# Designing a nanobody against a TusA family protein

Our target today is a sulfurtransferase TusA family protein from Acinetobacter, and the binder is a nanobody.

Target sequence: MIHPHHIVDARQQPCPMPILMLKRALKSLAKGQIILVQSTDPHSQQDLTHFCQVQGLTIHHSEVQHDEFYYYIES

Starting nanobody, numbered sequentially along the chain shown: EVQLVESGGGLVQTGGSLRLSCTASGSISRFSFMGWYRQVPGTQYELVAGINSYGTLMYEDSVKGRFTISRDNAKNTLYLQMNSLKPEDTGMYYCAGFDLRTVTESWGQGTQVTVSS

Here is the predicted structure of the unmutated complex.
């Protein structure tokens, strides 16, 4: 089980708010930390994947549980 | 680079109305999100109202029912209709756009809204 150093709770936030919230959280984090992003908007999978590709970030793990999406991203 | 220029701010009495406009130098259809932010004294910017490329509207709880965001893609303009204004709405209002494709943000220079008692 991956233990995140930080959590970005973007549930109930429409896209692209999960990406914007992650982008802002990254400004205060050291490299190599694990961030959990929580979302309920299904567009977040495609949008976060694109954001991470552009920014050179790794999504180590992602989960989908019914109506919630969880992304473990290394800064 | 798309430049954003706000207008429509000013001094208004409690209960009054203002309409803010944000005109872009290029197509606003490129933005996955556009919104109005205000700077609360002693804090960071807060999102007042936003609209994404799917047409989803977002409002801060304190402005729901009083403010209406809209956009006109043909005029490359974002609007904020502000009704039933309160002194607590006083602040500098900024128009912003986010282009997810390039991961870039565009910000205006702001327009002052002052609501007197």
């Amino acid at each position: 089980m991956i233990h995140p150093h930080h959590i970005v709770d973007a549930r109930q936030q429409p896209c692209p708010m999960p990406i914007l919230m992650l982008k802002r959280a990254l400004k205060s984090l050291a490299k190599g930390q694990i961030i959990l992003v929580q979302s309920t908007d299904p567009h977040s999978q495609q949008d976060l994947t694109h954001f991470c590709q552009v920014q050179g970030l790794t999504i180590h793990h992602s989960e989908v549980q019914h109506d919630e999406f969880y992304y473990y991203i290394e800064s | 680079e798309v430049q954003l220029v706000e207008s429509g701010g000013g001094l208004v009495q409690t209960g009054g109305s203002l309409r803010l406009s944000c005109t872009a130098s290029g197509s606003i259809s490129r933005f996955s999100f556009m919104g109005w932010y205000r700077q609360v004294p002693g804090t960071q910017y807060e999102l007042v109202a936003g609209i994404n490329s799917y047409g989803t509207l977002m409002y801060e709880d304190s402005v729901k029912g009083r403010f209406t965001i809209s956009r006109d893609n043909a005029k490359n303009t974002l609007y904020l209709q502000m009704n039933s204004l309160k002194p607590e709405d006083t602040g500098m209002y900024y128009c912003a756009g986010f282009d997810l494709r390039t991961v870039t943000e565009s910000w205006g220079q702001g327009t002052q809204v002052t609501v007197s008692s």

Every structure and every outcome I describe is computed, not measured, so experiments could tell a different story.

## Trial 1: Y54R

We begin in CDR2, the binder's second loop, with Y54->R. In the starting design, Y54 lays its aromatic ring against the target's H43. The replacement swaps that ring for a long, positively charged side chain. Make your guess before I go on.

Relative to the baseline, Y54R is predicted to strengthen the association with the target, and by a large margin. It becomes the new baseline. R54 now forms a salt bridge with the target's D41, a loop residue. Opposite charges attract, which probably accounts for much of the gain. Elsewhere, the binder's Y37 picks up a hydrogen bond to the target's R24, and L100 and V103 each pack against one more target residue, I19 and Q55 respectively.

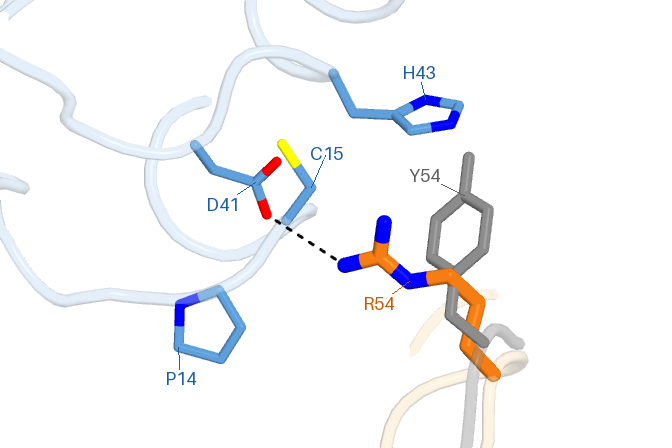
Close-up of Y54R, with the old side chain in gray, the new one in orange, and the target's P14, C15, D41 and H43 in blue. Here and below, any dashes link polar atoms that lie close in one sampled model; the text goes by what most predictions agree on, which may be fewer bonds.

## Trial 2: S32V + R54K + V103T

Now three replacements at once: S32->V in CDR1, R54->K in CDR2 and V103->T in CDR3. In the baseline, S32 rests on the target's P16, R54 holds its salt bridge with D41, and V103 nestles among K23, F51, V54 and Q55.

The triple mutant likely makes a much looser binder than the baseline, which stays in place. The model can't settle on a trustworthy placement, so there are no new contacts to read. Lysine keeps the positive charge at 54, so loss of charge can't be the explanation there. Threonine is more polar than valine, which may suit the greasy part of the V103 site less well, but the three changes can't be separated.

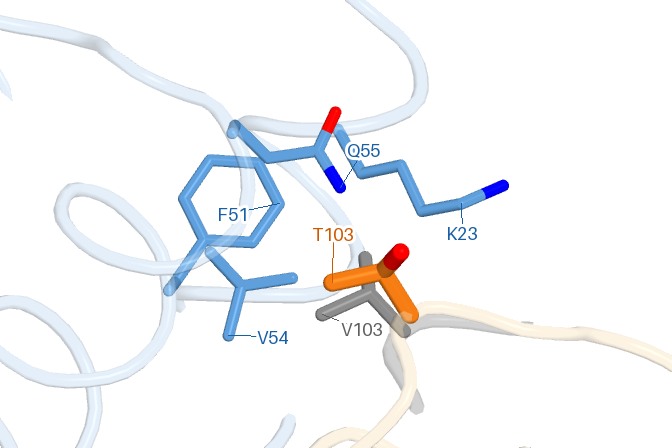
Close-up of V103T, laid onto the earlier design's pose, with the target's K23, F51, V54 and Q55.

## Trial 3: S32K + F98M + L100K

Next, S32->K, F98->M and L100->K. S32 sits on the target's P16. F98, in CDR3, covers P16, I19 and L20. L100, two positions along, packs against I19, D47 and H50, and its backbone hydrogen-bonds to H50.

In this mutant, recognition of the target is predicted to be much poorer, and the baseline is kept. No dependable pose emerges. One plausible reason is that K100 puts a charge where a greasy leucine had been touching I19. Still, three positions move together, so none of them can be singled out.

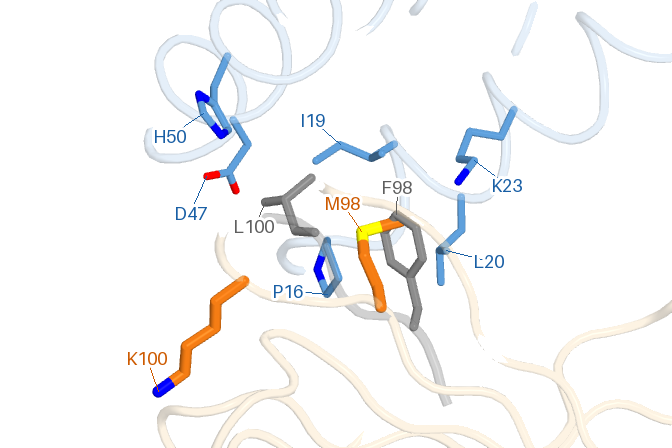
Close-up of F98M and L100K, with the target's P16, I19, L20, K23, D47 and H50.

## Trial 4: V103L + E105L

Two CDR3 replacements here: V103->L and E105->L. V103 packs on the target's K23, F51, V54 and Q55. E105 touches L20 and forms salt bridges with K23 and R24, two positive residues on a target helix.

Relative to the baseline, the double mutant is predicted to weaken the association with the target substantially. The baseline doesn't change. The modelled complex is too uncertain to give us contacts for either leucine. L105 has no charge to offer K23 and R24, and that probably hurts, although the extra bulk of L103 could contribute too.

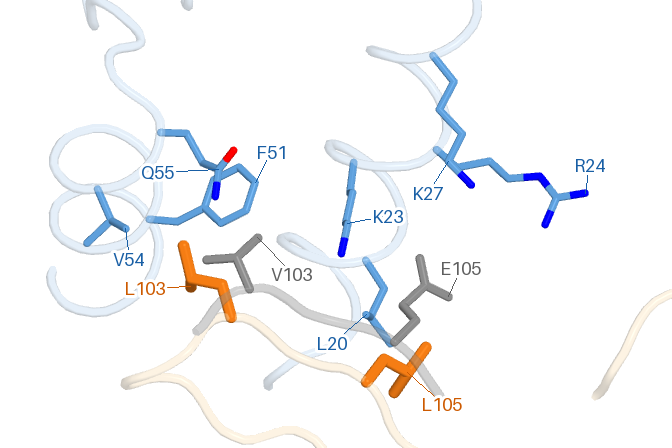
Close-up of V103L and E105L, with the target's L20, K23, R24, K27, F51, V54 and Q55.

## Trial 5: V103W

This one is a single replacement, V103->W. The valine still packs on the target's K23, F51, V54 and Q55, and a far larger aromatic side chain takes its place.

V103W likely makes the binder much looser than the baseline, so we carry on from the same design. The tryptophan has no reliable position in the model. Perhaps it is simply too big for the space the valine fills, given the neighbors it has in this baseline.

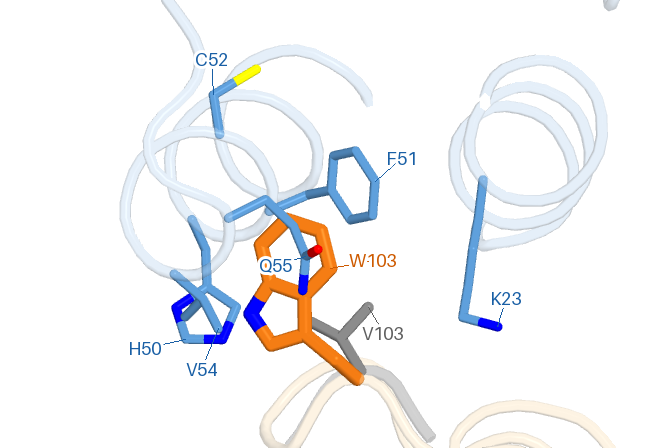
Close-up of V103W, laid onto the earlier design's pose, with the target's K23, H50, F51, C52, V54 and Q55.

## Trial 6: T56F

Back to CDR2 for T56->F. T56 is a small side chain packed against the target's P14, a loop residue. Phenylalanine is larger and fully greasy.

In the T56F mutant, recognition of the target is predicted to be much poorer, and the baseline holds. F56 finds no lasting contact with the target, and V103 loses its packing on Q55. The likely reason is size: the bulky ring doesn't seem to fit where the threonine sat.

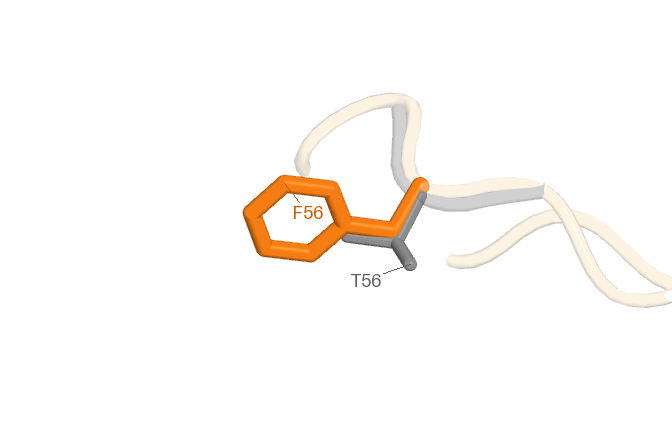
Close-up of T56F, with the old binder laid onto the new pose and no target residue close enough to be drawn.

## Trial 7: L100N + E105Y

Here we combine L100->N with E105->Y. L100 packs on the target's I19, D47 and H50 and hydrogen-bonds to H50 through its backbone. E105 touches L20 and pairs its negative charge with K23 and R24.

Relative to the baseline, this pair is predicted to weaken the association with the target by a wide margin, and it is set aside. The model offers no pose firm enough to interpret. Tyrosine lacks the full negative charge of E105, so losing the salt bridges is a reasonable suspect. N100, smaller and more polar than leucine, is another.

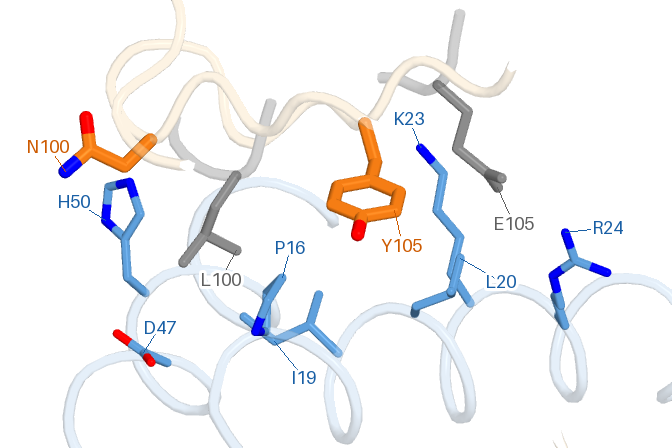
Close-up of E105Y and L100N, with the target's P16, I19, L20, K23, R24, D47 and H50.

## Trial 8: L100Q

Now L100 changes alone, to Q. The leucine's contacts are the same as before: packing on the target's I19, D47 and H50, plus the backbone hydrogen bond to H50.

L100Q likely makes the binder much looser than the baseline, which remains our reference. This time there is a contact to report: Q100 hydrogen-bonds to D47. The packing on I19 and the backbone bond to H50 are gone. It seems that one polar contact doesn't repay the loss of the others in this baseline.

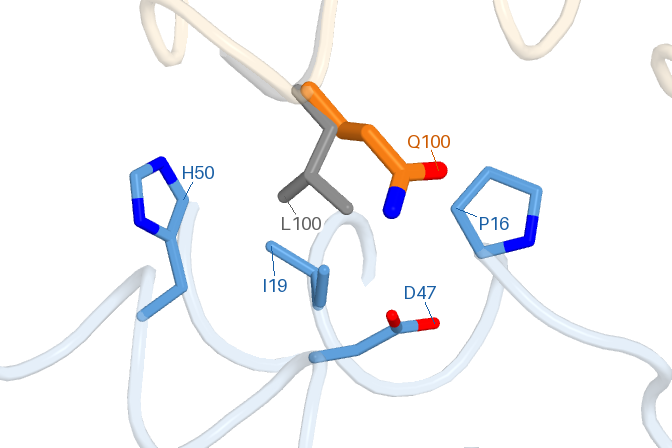
Close-up of L100Q, with the target's P16, I19, D47 and H50.

## Trial 9: F98L

Another single replacement: F98->L. The phenylalanine packs across the target's P16, I19 and L20. Leucine is also greasy, but smaller and without the ring.

In the F98L mutant, recognition of the target is predicted to be much poorer. The baseline survives again. L98 can't be placed with any confidence. Leucine probably covers less of this greasy patch than the aromatic ring does.

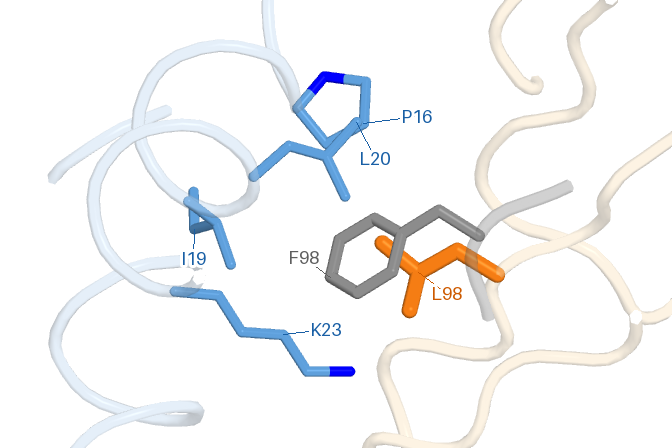
Close-up of F98L, with the target's P16, I19, L20 and K23.

## Trial 10: F33L + F98L + V103W

Three replacements: F33->L in CDR1, with F98->L and V103->W in CDR3. F33 packs on the target's P16, M17 and L20, and F98 on P16, I19 and L20. V103 covers K23, F51, V54 and Q55. Two of these changes we have already seen on their own.

Relative to the baseline, the triple mutant is predicted to strengthen the association with the target, a clear gain though not described as a large one. It becomes the new baseline. W103 now reaches P16, I19, D47, F51 and V54, and hydrogen-bonds to H50. L33 keeps only P16, while L98 keeps P16 and L20. The binder's framework residue L47 gains M17, and R54 adds contacts with H43. L100 gives up I19 and D47, and Y37 loses R24.

Since W103 and L98 each did badly alone, the combination seems to matter. The smaller leucines may make room for the tryptophan. F33L was never tried by itself, so its share is unknown.

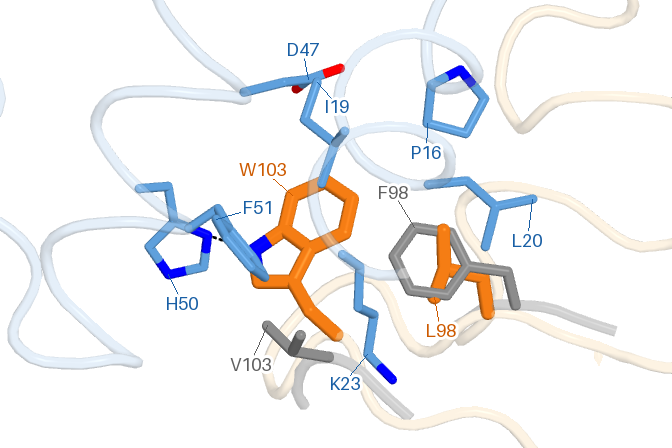
Close-up of V103W and F98L, with the target's P16, I19, L20, K23, D47, H50 and F51.

## Trial 11: R101K + E105L

Working from that design, we take R101->K and E105->L. R101, in CDR3, only grazes the target's H50 and V54. E105 still has its salt bridges with K23 and R24.

This double mutant likely makes a much looser binder than the baseline, so nothing is carried forward. No usable pose comes out. R101K preserves the positive charge, whereas E105L removes the negative one facing K23 and R24. That makes the lost salt bridges the more natural suspicion, not a proven cause.

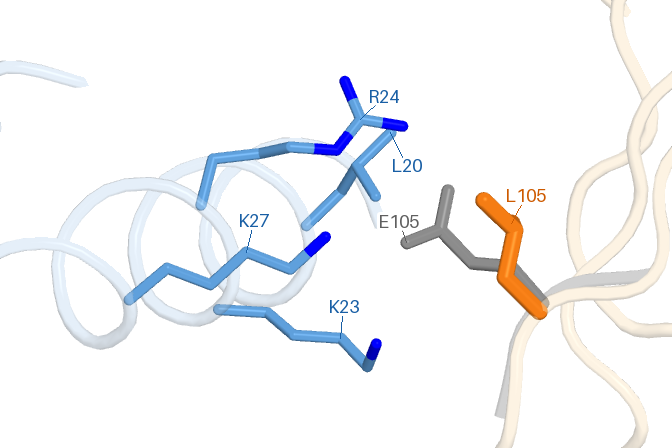
Close-up of E105L, laid onto the earlier design's pose, with the target's L20, K23, R24 and K27.

## Trial 12: S32A + L100Q

Next, S32->A with L100->Q. S32 packs on the target's P16. L100, since the tryptophan arrived, makes only marginal contact with H50.

In this mutant, recognition of the target is predicted to be better, a plain improvement, and it becomes the new baseline. Yet the listed contacts hardly move: A32 still rests on P16, and Q100 still just grazes H50. They don't explain the gain, and we can't say which replacement brings it. What they do suggest is why Q100 is tolerated here: L100 had little packing left to lose.

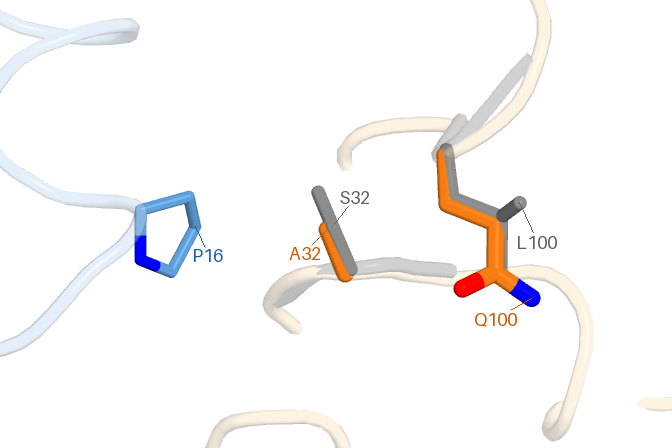
Close-up of S32A and L100Q, with the target's P16.

## Trial 13: L98G

A single replacement, L98->G. The leucine packs on the target's P16 and K23. Glycine has no side chain beyond a hydrogen.

Relative to the baseline, L98G is predicted to weaken the association with the target greatly. The baseline stands. There is no well-defined pose to examine, but glycine can't supply the greasy contact that leucine gave, and that is the simplest explanation.

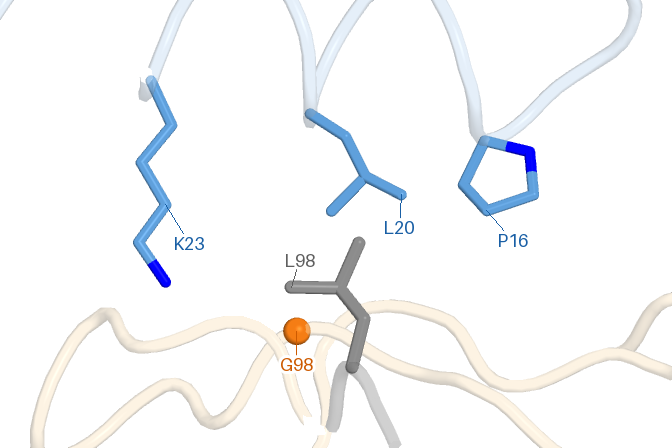
Close-up of L98G, with the target's P16, L20 and K23.

## Trial 14: T104I + E105K

Now the neighbors T104->I and E105->K. T104 makes only slight contact with the target's K23. E105 packs on K23 and forms salt bridges with K23 and R24.

The pair likely makes a much looser binder than the baseline, and we return to the previous design. The predicted placement is too unsure to read. K105 would set a positive charge facing two others, so repulsion is a sensible guess, with T104I's part unresolved.

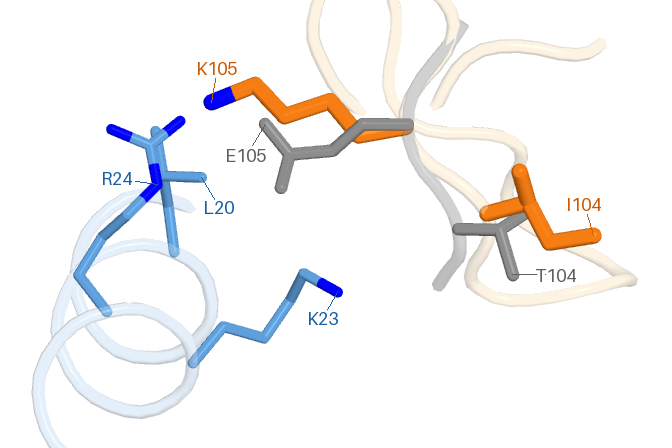
Close-up of E105K and T104I, laid onto the earlier design's pose, with the target's L20, K23 and R24.

## Trial 15: R54Y + W103V

This trial restores two residues from the starting design: R54->Y and W103->V. R54 forms the salt bridge with the target's D41. W103 packs on P16, I19, D47 and F51, hydrogen-bonds to H50, and makes a backbone hydrogen bond to K23.

In the double mutant, recognition of the target is predicted to be much poorer, and the baseline keeps its place. Y54 returns to H43, and V103 touches only F51. There are small compensations: L98 and E105 both reach L20, and R101's backbone bonds to H50. They apparently don't offset losing both the salt bridge and the broad aromatic contact.

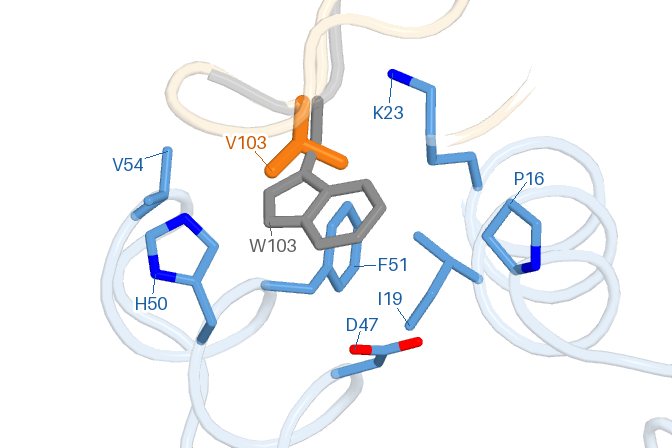
Close-up of W103V, with the target's P16, I19, K23, D47, H50, F51 and V54.

## Trial 16: R54L + M58R + R101K

Three replacements: R54->L and M58->R in CDR2, and R101->K in CDR3. R54 pairs with the target's D41, M58 packs on P14 and M17, and R101 has only faint contact with H50 and V54.

Relative to the baseline, the triple mutant is predicted to weaken the association with the target severely, so it goes no further. Its pose can't be trusted. L54 can't form a salt bridge, and R58 brings charge to a greasy contact. Either could do harm, and the trial can't divide the blame.

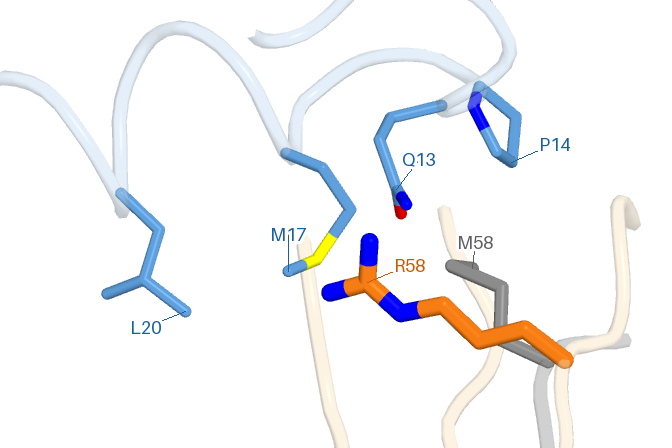
Close-up of M58R, laid onto the earlier design's pose, with the target's Q13, P14, M17 and L20.

## Trial 17: A32V + L33G + W103L

Here we have A32->V and L33->G in CDR1, plus W103->L in CDR3. A32 and L33 both pack on the target's P16. W103 has the same wide set of contacts as before.

This mutant likely makes a much looser binder than the baseline, which is retained. Again the model gives no pose to rely on. L103 is smaller and lacks the aromatic ring, while G33 loses its side chain altogether. Both fit the result, and neither is isolated.

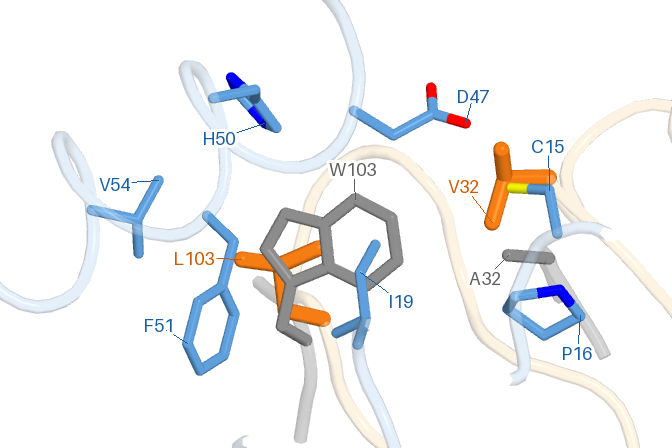
Close-up of W103L and A32V, with the target's C15, P16, I19, D47, H50, F51 and V54.

## Trial 18: W103E

Finally, W103->E, on its own. The tryptophan packs on the target's P16, I19, D47 and F51, with its hydrogen bonds to H50 and, through the backbone, K23.

In the W103E mutant, recognition of the target is predicted to be much poorer, and the baseline is unchanged. The acid has no dependable position. It would replace a large aromatic surface with a negative charge near D47, which is also negative, so both lost packing and repulsion are likely.

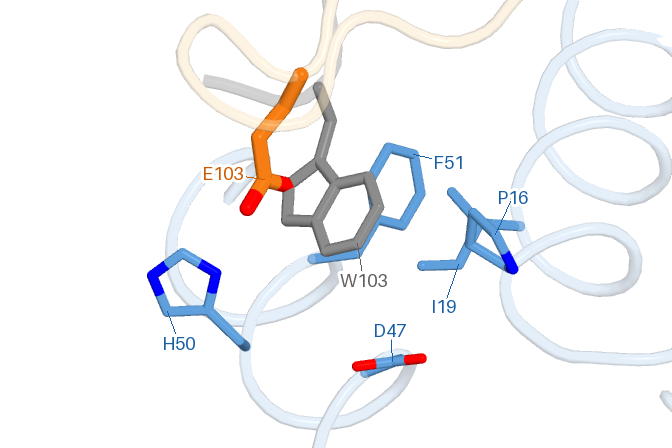
Close-up of W103E, with the target's P16, I19, D47, H50 and F51.

## The design we end with

The best design overall is the S32A + L100Q mutant from Trial 12. It carries S32A, F33L, Y54R, F98L, L100Q and V103W, and is predicted to bind far better than the starting nanobody.

Final nanobody sequence: EVQLVESGGGLVQTGGSLRLSCTASGSISRFALMGWYRQVPGTQYELVAGINSRGTLMYEDSVKGRFTISRDNAKNTLYLQMNSLKPEDTGMYYCAGLDQRTWTESWGQGTQVTVSS

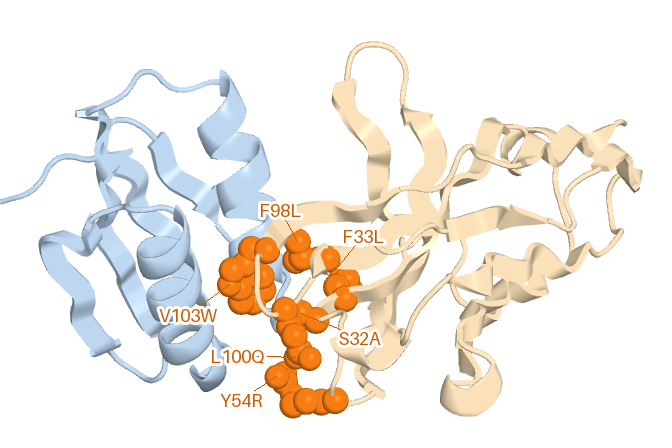
The whole final complex, with the target in pale blue, the binder in pale orange, and the side chains that differ from the start as orange spheres.

## What this target wants from a binder

The predictions favor a positive side chain at 54, facing the target's D41. Arginine is the one that succeeds. Lysine, leucine and a return to tyrosine all appear in failing combinations, so none is judged alone.

At 103 they favor tryptophan, spread over P16, I19, D47 and F51, but only with leucine at 98 and 33. With phenylalanine at both, tryptophan fares badly. Once it is in place, glutamate is predicted to do great harm.

Position 98 wants a greasy side chain matched to its neighbors: phenylalanine beside V103, leucine beside W103, and not glycine. Position 100 depends on context too. Leucine matters while it packs on I19, and glutamine is acceptable once that contact has gone.

Keeping E105 opposite K23 and R24 looks wise. Leucine, tyrosine and lysine there all coincide with large predicted losses, though always alongside another change.

Around P14, the predictions favor keeping T56 small, since phenylalanine loses its hold. M58 also looks worth keeping greasy, on thinner evidence. At 32, next to P16, alanine sits in the best design, while valine and lysine appear only in failing combinations. N52, which hydrogen-bonds to the backbone of C15, was never varied, so leaving it alone is the cautious choice.

In short, the predictions favor opposite charges at the two edges, a well-fitted greasy center, and changing CDR3 neighbors together.